Interviewer: What is the target, and where does the binder sit?

Designer: It is an RNI-like superfamily protein from Hibiscus trionum, possibly one domain. The binder, an antibody Fv, faces a largely helical site mixing hydrophobic and basic side chains. Every structure and outcome here is computed, not measured.

Interviewer: The target reads: MTLSLIAEHLKENMDTLSKIVDCPPEIKIKFVAMSRRKQLLSDDFLISMANSSWSILDLPGSEVTDVGITKVAELCISLRALDMSRCKSITADGVSKLVQQCKALKTIRFGGCSLSEAWTH

The starting binder reads: VH: QVQLQESGGDLVKPGGSLRLSCAASGFTFSVDPMNWVRQAPGKGLEWLSSIISPIDTTNYADSVKGRFTISRDNAKNSLYLQMNSLRAEDTAVYYCARESYDIYDKDLDVYWGQGTLVTVSS VL: QSALTQPPSASGSPGQSVTISCTGTSSNVGYFDYVSWYQQHPGKAPKLMIYEVSKRPSGVPDRFSGSKSGNTASLTVSGLQAEDEADYFCSSYANSDTVVFGGGTKLTVL

The predicted pose of the binder on its target:
């Protein structure tokens, strides 16, 4: 339902979305952060905003799935910290793929607990 | 200094219309979610509407849906509330509110204007 | 007839603790982890004290704390001071795109 509403709005605002995608990375990460808080964050929106310069990403309680997270791992090569606590649509498989792909990660939160882990070579 | 200033509150008859404005300064207007919240005299808070970046998704409380329209003009750093078919129960102080999230400090704050009084009376 | 139920009043003496409740349903407070608390002094705009159930904005003293159990959220004010005398409102998402407030609690510092 929320994804369907976003898709409908995106069709109506394609010119505006193109301008948003070209925004500086620090503005795009703010769009993601506020969209999360307003219950509007989807995999497609997250992927469209993603930038290789992002170092910190907070997604707690969002509806993002293993698809969005694994694509973020692929695109955000400098990501050092990721919070995905209380993300009900993320599974152990998605976390495993993220950990394999995102070599810069130093801290991760998932489930309901805060975990800090130094990555080995 | 972040400032929000509402204007356009007035005395109006039932069935009338008003347009409220909220002038913003001291921040990047187009990024932060903006809200209208009202408070009837001596009563509690009622959320009315939000407009959410970046595609300006709008949401409304059932009490005003179909009668009120939120909009913004990023070039003028202004938020608007078009109020149609006004009723006596719409009498309230109307606030605009900005939600500001600092990604690095993981810190949310909400900034409010001073409010503008709308009175709907015969 | 607010969507979230708060006691109309609460009181405590300086230095004591007071807890204000905010009771909703399994479809709002019980479902979303997006409960906020606002303080409002007479004639002033509201001020955010707690968001996302238990988080404090910068500049809010740590004697303000929030929690949730089931369909009831709670604001606890410890070490009461005279300036804490105000109205307190809770809010929650009511569904994916609407917000509801409690009716408010007048906190008196004795």
């Amino acid at each position: 339902m929320t994804l369907s509403l976003i898709a409908e709005h995106l069709k109506e605002n394609m010119d505006t979305l193109s301008k948003i995608v070209d925004c500086p990375p620090e503005i795009k990460i703010k769009f993601v952060a506020m969209s999360r808080r307003k219950q509007l964050l989807s995999d497609d929106f997250l992927i469209s905003m993603a930038n290789s310069s992002w170092s910190i990403l907070d997604l707690p309680g969002s509806e993002v799935t293993d698809v969005g997270i694994t694509k973020v791992a692929e695109l955000c090569i400098s990501l050092r910290a990721l919070d995905m606590s209380r993300c009900k649509s993320i599974t152990a498989d998605g976390v495993s793929k993220l950990v394999q792909q995102c070599k810069a990660l130093k801290t991760i939160r998932f489930g309901g607990c805060s975990l800090s882990e130094a990555w080995t070579h | 200094q972040v400032q929000l200033q509402e204007s356009g509150g007035d005395l109006v008859k039932p069935g009338g219309s008003l347009r409220l404005s909220c002038a913003a300064s001291g921040f990047t207007f187009s990024v932060d979610p903006m809200n209208w919240v009202r408070q009837a005299p001596g009563k509690g808070l009622e959320w009315l509407s939000s407009i959410i970046s970046p595609i300006d998704t709008t949401n409304y409380a059932d009490s005003v849906k179909g009668r009120f329209t939120i909009s913004r003009d990023n070039a003028k750093n202004s938020l608007y509330l078009q109020m149609n078919s006004l009723r006596a129960e719409d009498t309230a102080v109307y606030y605009c509110a900005r939600e500001s999230y600092d990604i690095y400090d993981k810190d949310l704050d909400v900034y409010w204007g001073q409010g503008t009084l709308v009175t709907v009376s015969s | 007839q607010s969507a979230l139920t708060q006691p109309p009043s609460a009181s405590g003496s300086p230095g004591q603790s007071v807890t204000i409740s905010c009771t909703g349903t399994s479809s709002n407070v019980g479902y979303f982890d997006y409960v906020s608390w606002y303080q409002q002094h007479p004639g002033k705009a509201p001020k955010l004290m707690i968001y996302e159930v238990s988080k404090r904005p910068s500049g809010v003293p740590d004697r303000f704390s929030g929690s949730k159990s089931g369909n009831t959220a709670s604001l606890t004010v410890s070490g009461l001071q005279a300036e804490d005398e105000a109205d307190y409102f809770c809010s929650s998402y009511a569904n994916s795109d609407t917000v509801v407030f409690g009716g408010g609690t007048k906190l008196t510092v004795l």

Numbering runs sequentially along each chain. Binder residues are marked heavy or light; the rest are the target's.

The first candidate has heavy I55Y and heavy K106R. The isoleucine, in CDR-H2, grazes I6, N13 and I20; the lysine, in CDR-H3, pairs with D58. Weaker or stronger?

Designer: Much stronger, by prediction, so it becomes the incumbent. The tyrosine packs against N13, T16 and F45, while the arginine keeps the salt bridge and reaches I56. Both larger side chains probably cover more surface, though neither earns the credit alone.

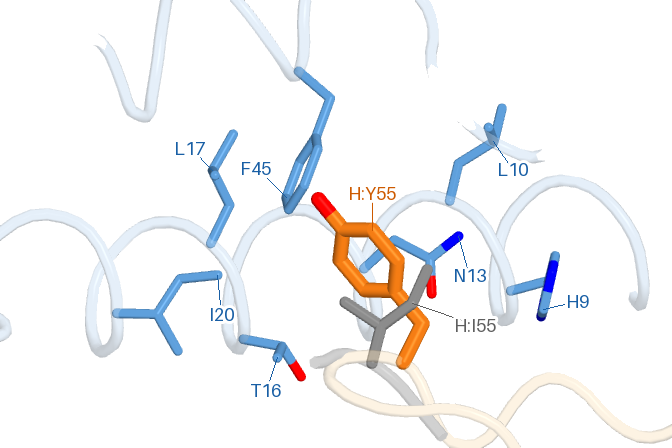
Heavy I55Y near N13, T16 and F45, with the old side chain gray, the new orange and target residues blue. Only one of the repeated predictions is pictured each time, with dashes for its possible hydrogen bonds; the text counts only contacts that most of the models share.

Interviewer: Take heavy V31N and light Y34F, both in first CDRs. The valine rests on K30 and F31; the tyrosine hydrogen-bonds to R36 and touches R37. Is this a poorer binder?

Designer: Yes, predicted to be far poorer, with no reliable pose. A polar asparagine may suit F31 badly, but the replacements aren't separated here.

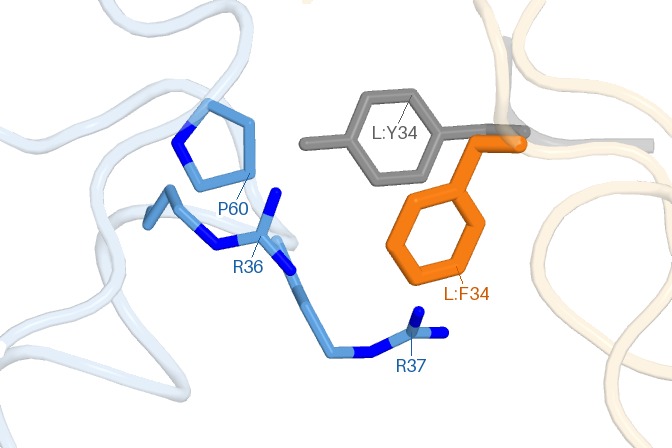
Light Y34F near R36 and R37, laid onto the incumbent's pose.

Interviewer: In CDR-H3, heavy I103 touches E26, I29 and K30, and heavy L108 touches M34 and R37. With heavy I103V and heavy L108Y, how would the binder fare?

Designer: Likely on par with the incumbent, which stays. The valine loses E26, the tyrosine keeps only R37, and heavy E99 loses its salt bridge to R37. These contacts seem to allow some latitude.

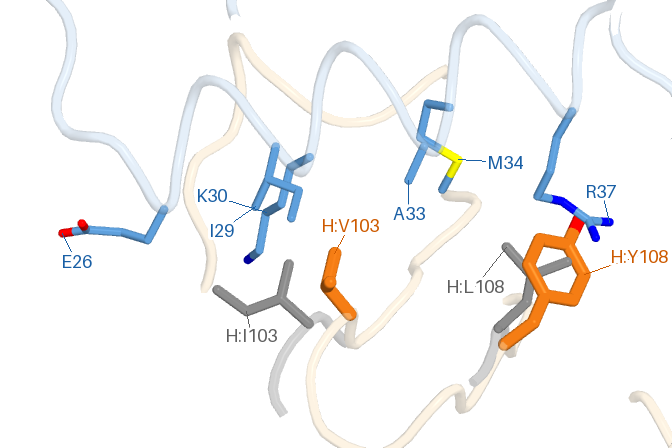
Heavy I103V and heavy L108Y beside I29, K30 and R37.

Interviewer: Consider light V29D, light Y34F and light Y93N. The valine has no steady contact, light Y34 engages R36 and R37, and light Y93, in CDR-L3, touches Q39 and hydrogen-bonds to R37's backbone. Weaker or stronger?

Designer: Stronger in the model, and all three carry forward. The asparagine keeps the backbone bond and adds one to Q39. The phenylalanine packs on R37 and Q39, light Y31 gains Q39, and the aspartate just brushes it. A better fit around Q39 may explain the gain. Since light Y34F is tolerated here, heavy V31N becomes the likelier cause of the earlier drop.

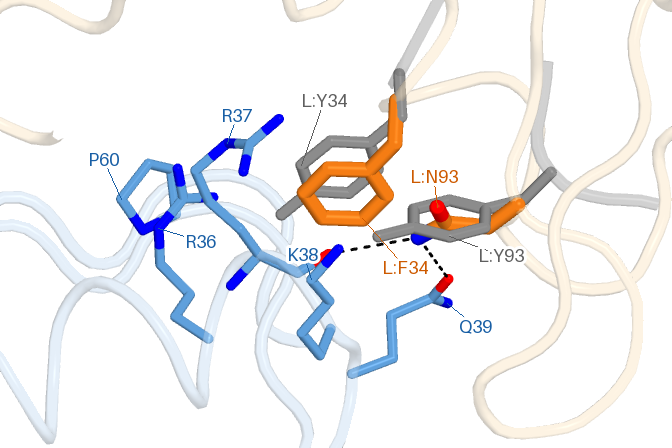
Light Y34F and light Y93N around R36, R37 and Q39.

Interviewer: Heavy D32 pairs with K30, heavy P54 nestles against I20, F31 and F45, and heavy I103 lies along E26, I29 and K30. Do heavy D32Q, heavy P54M and heavy I103K make a poorer binder?

Designer: Yes, far poorer by prediction, and it finds no dependable placement. Removing an acid and adding a lysine near K30 could be costly, as could losing proline's rigidity.

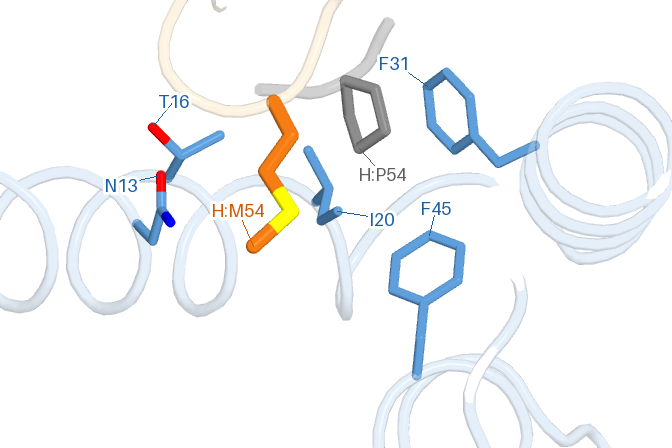
Heavy P54M near I20, F31 and F45, overlaid on the incumbent's pose.

Interviewer: Suppose it carries heavy S53P, heavy Y55F and heavy L108R. The serine touches F31, the tyrosine N13, T16, L17 and F45, and the leucine R37. How would it fare?

Designer: Likely far worse than the incumbent. The proline adds M34, and the phenylalanine trades L17 for I6 and I20. But the arginine sits close to R37, which loses its salt bridge with heavy E99. Charge repulsion plausibly outweighs the extra packing.

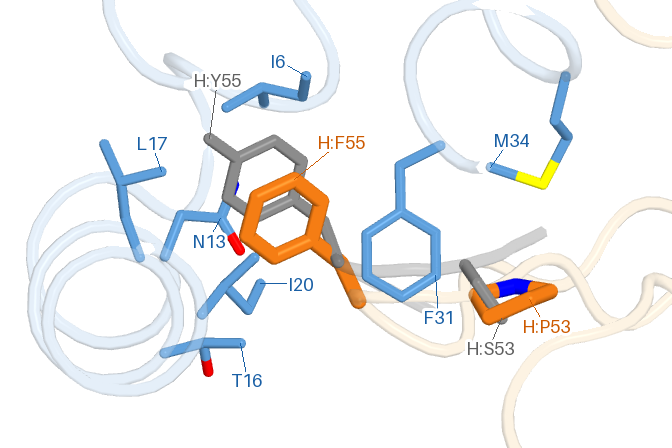
Heavy Y55F and heavy S53P among N13, I20, F31 and M34.

Interviewer: What about heavy P54F, heavy Y55D and heavy S100D? The proline and tyrosine share the patch around F45; the serine has no consistent partner. Weaker or stronger?

Designer: Much weaker is the prediction, with no trustworthy pose. Phenylalanine may crowd the proline's niche, and aspartate brings charge to a largely hydrophobic surface.

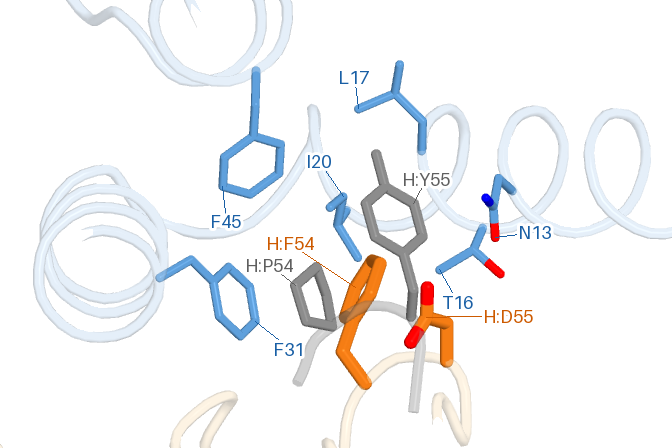
Heavy P54F and heavy Y55D near L17, F31 and F45, superimposed on the incumbent's pose.

Interviewer: Heavy E99 forms salt bridges with R37 and K38, heavy Y104 skims E26, and heavy L108 leans on R37. Do heavy E99Q, heavy Y104R and heavy L108Q give a poorer binder?

Designer: Yes, computed to be far poorer, and its position is uncertain. CDR-H3 becomes more positive while facing a basic helix, which probably hurts.

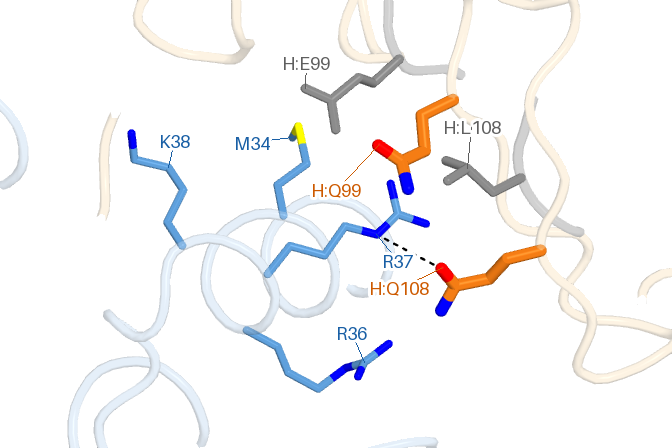
Heavy E99Q and heavy L108Q beside R37 and K38.

Interviewer: How would heavy Y55L, light Y31K and light D33Y fare? Heavy Y55 covers the F45 patch, light Y31 touches Q39, and light D33 pairs with R86.

Designer: Likely far worse, with no convincing pose. Two packing rings and a salt-bridging acid go at once, so any could be responsible.

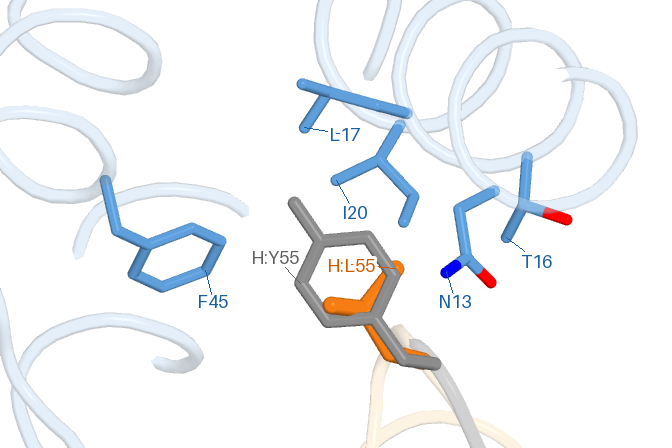
Heavy Y55L near T16, L17 and F45.

Interviewer: Take heavy I52S, heavy L108F and light Y31N, where the old residues pack against K38, R37 and Q39 respectively. Weaker or stronger?

Designer: Weaker, by prediction. The phenylalanine keeps R37, but the smaller serine and asparagine hardly reach their partners. Heavy D32 loses its salt bridge to K30, heavy E99 its bridge to R37, and light N93 its backbone bond. Thinner packing may loosen the surrounding polar contacts.

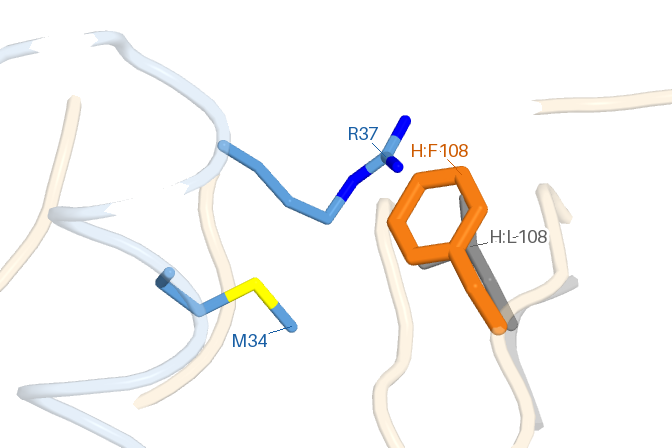
Heavy L108F beside M34 and R37.

Interviewer: Heavy Y55I restores the starting residue where tyrosine meets N13, T16, L17 and F45. Light S96R replaces a serine grazing L40. Is the pair a poorer binder?

Designer: Yes, expected to be far poorer, without a settled pose. Isoleucine presumably gives up the ring's packing, but the starting design docks with it, so the arginine may contribute too.

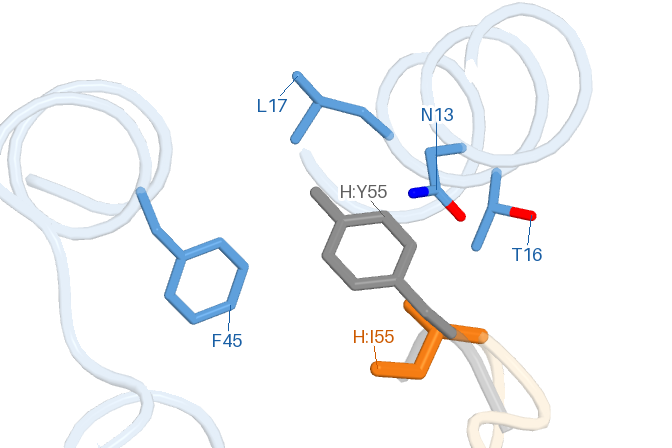
Heavy Y55I near N13, L17 and F45, laid onto the incumbent's pose.

Interviewer: And with heavy Y55V, heavy S100F and heavy Y101D? Heavy Y55 lies against the F45 patch, the serine lacks steady contact, and heavy Y101 rests on A33 and M34.

Designer: Likely far worse than the incumbent, and the pose shifts. The valine meets T16 and K19, the phenylalanine grazes K30, and the aspartate pairs with R37. Packing on K38 and heavy V31's contact with K30 are lost. A new salt bridge apparently cannot make up for both tyrosines.

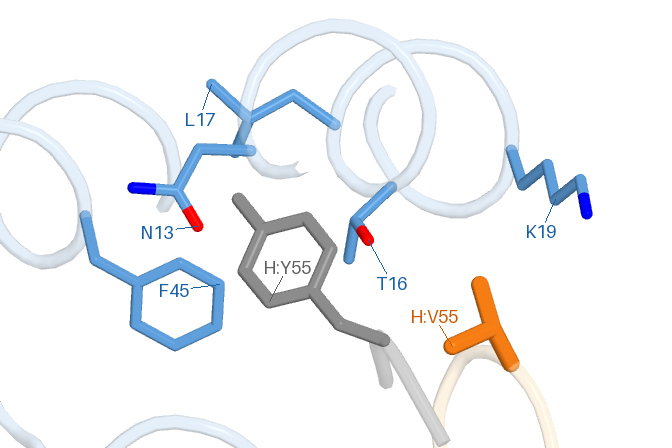
Heavy Y55V among T16, K19 and F45.

Interviewer: Consider heavy E99Q with light Y31T. The glutamate bridges R37 and K38; the tyrosine touches Q39. Weaker or stronger?

Designer: Much weaker in the model, with no credible pose. Glutamine matches glutamate's size but lacks its charge. Both candidates carrying it fall sharply, suggesting the charge matters, although neither isolates it.

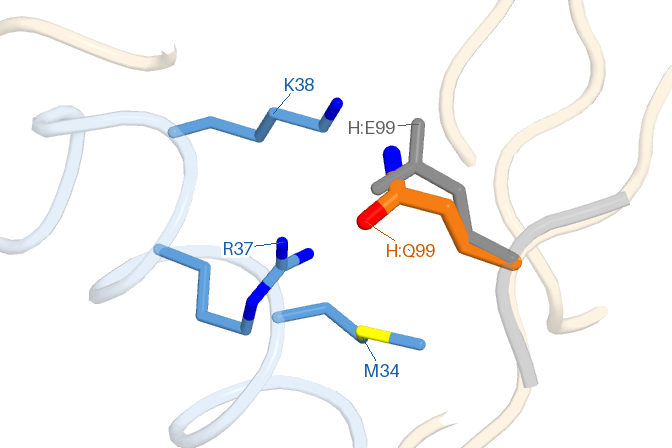
Heavy E99Q near R37 and K38, overlaid on the incumbent's pose.

Interviewer: Heavy P54 touches I20, F31 and F45, and heavy Y55 touches N13, T16, L17 and F45. Do heavy P54W and heavy Y55M make a poorer binder?

Designer: Yes, predicted to be far poorer, with no clear placement. Both stay hydrophobic, so shape probably matters: tryptophan is bulky, and methionine lacks a flat ring.

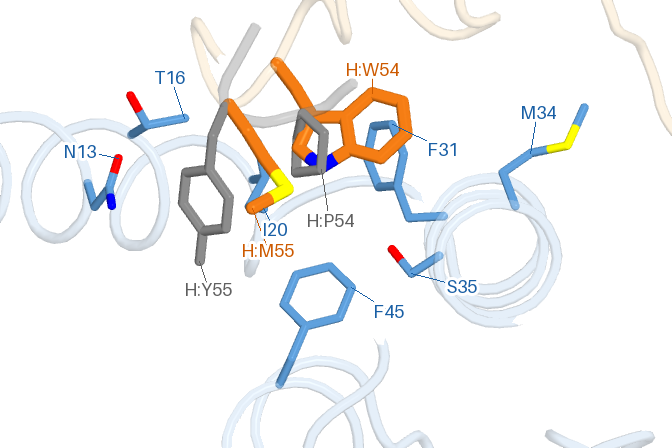
Heavy P54W and heavy Y55M near I20, F31 and F45, superimposed on the incumbent's pose.

Interviewer: Which design comes out best?

Designer: The one with heavy I55Y, heavy K106R, light V29D, light Y34F and light Y93N. It is predicted to bind far better than the start, with a confidently modelled interface: VH: QVQLQESGGDLVKPGGSLRLSCAASGFTFSVDPMNWVRQAPGKGLEWLSSIISPYDTTNYADSVKGRFTISRDNAKNSLYLQMNSLRAEDTAVYYCARESYDIYDRDLDVYWGQGTLVTVSS VL: QSALTQPPSASGSPGQSVTISCTGTSSNDGYFDFVSWYQQHPGKAPKLMIYEVSKRPSGVPDRFSGSKSGNTASLTVSGLQAEDEADYFCSSNANSDTVVFGGGTKLTVL

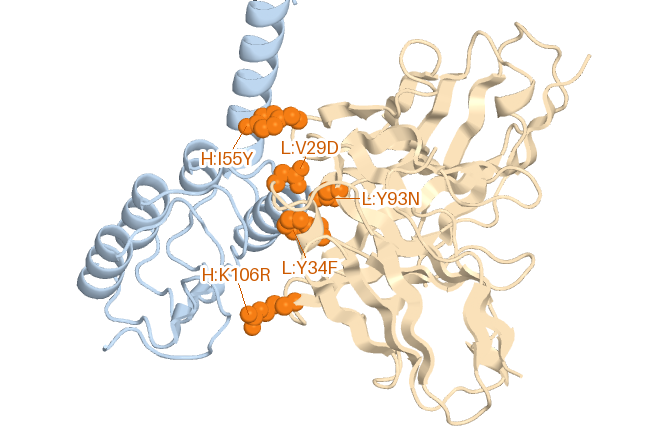
The whole final complex, target pale blue and binder pale orange, with changed side chains as orange spheres.

Interviewer: What does this target want from a binder?

Designer: The predictions favor compact heavy P54 and aromatic heavy Y55 on the F45 patch, with hydrophobic heavy V31, heavy I52 and heavy Y101 along the helix from K30 to K38. They favor acids facing the target's bases: heavy D32 at K30, heavy E99 at R37 and K38, light E52 at R36 and R37, and light D33 at R86. Heavy R106 complements D58. Around Q39, they favor rings at light Y31 and light F34, plus hydrogen bonding from light N93.

Replacements always come in groups, so individual roles remain inferences. With that caveat, the predictions argue against neutralizing those acids, adding positive charge near K30 or R37, enlarging heavy P54, or trading the packing rings for smaller side chains.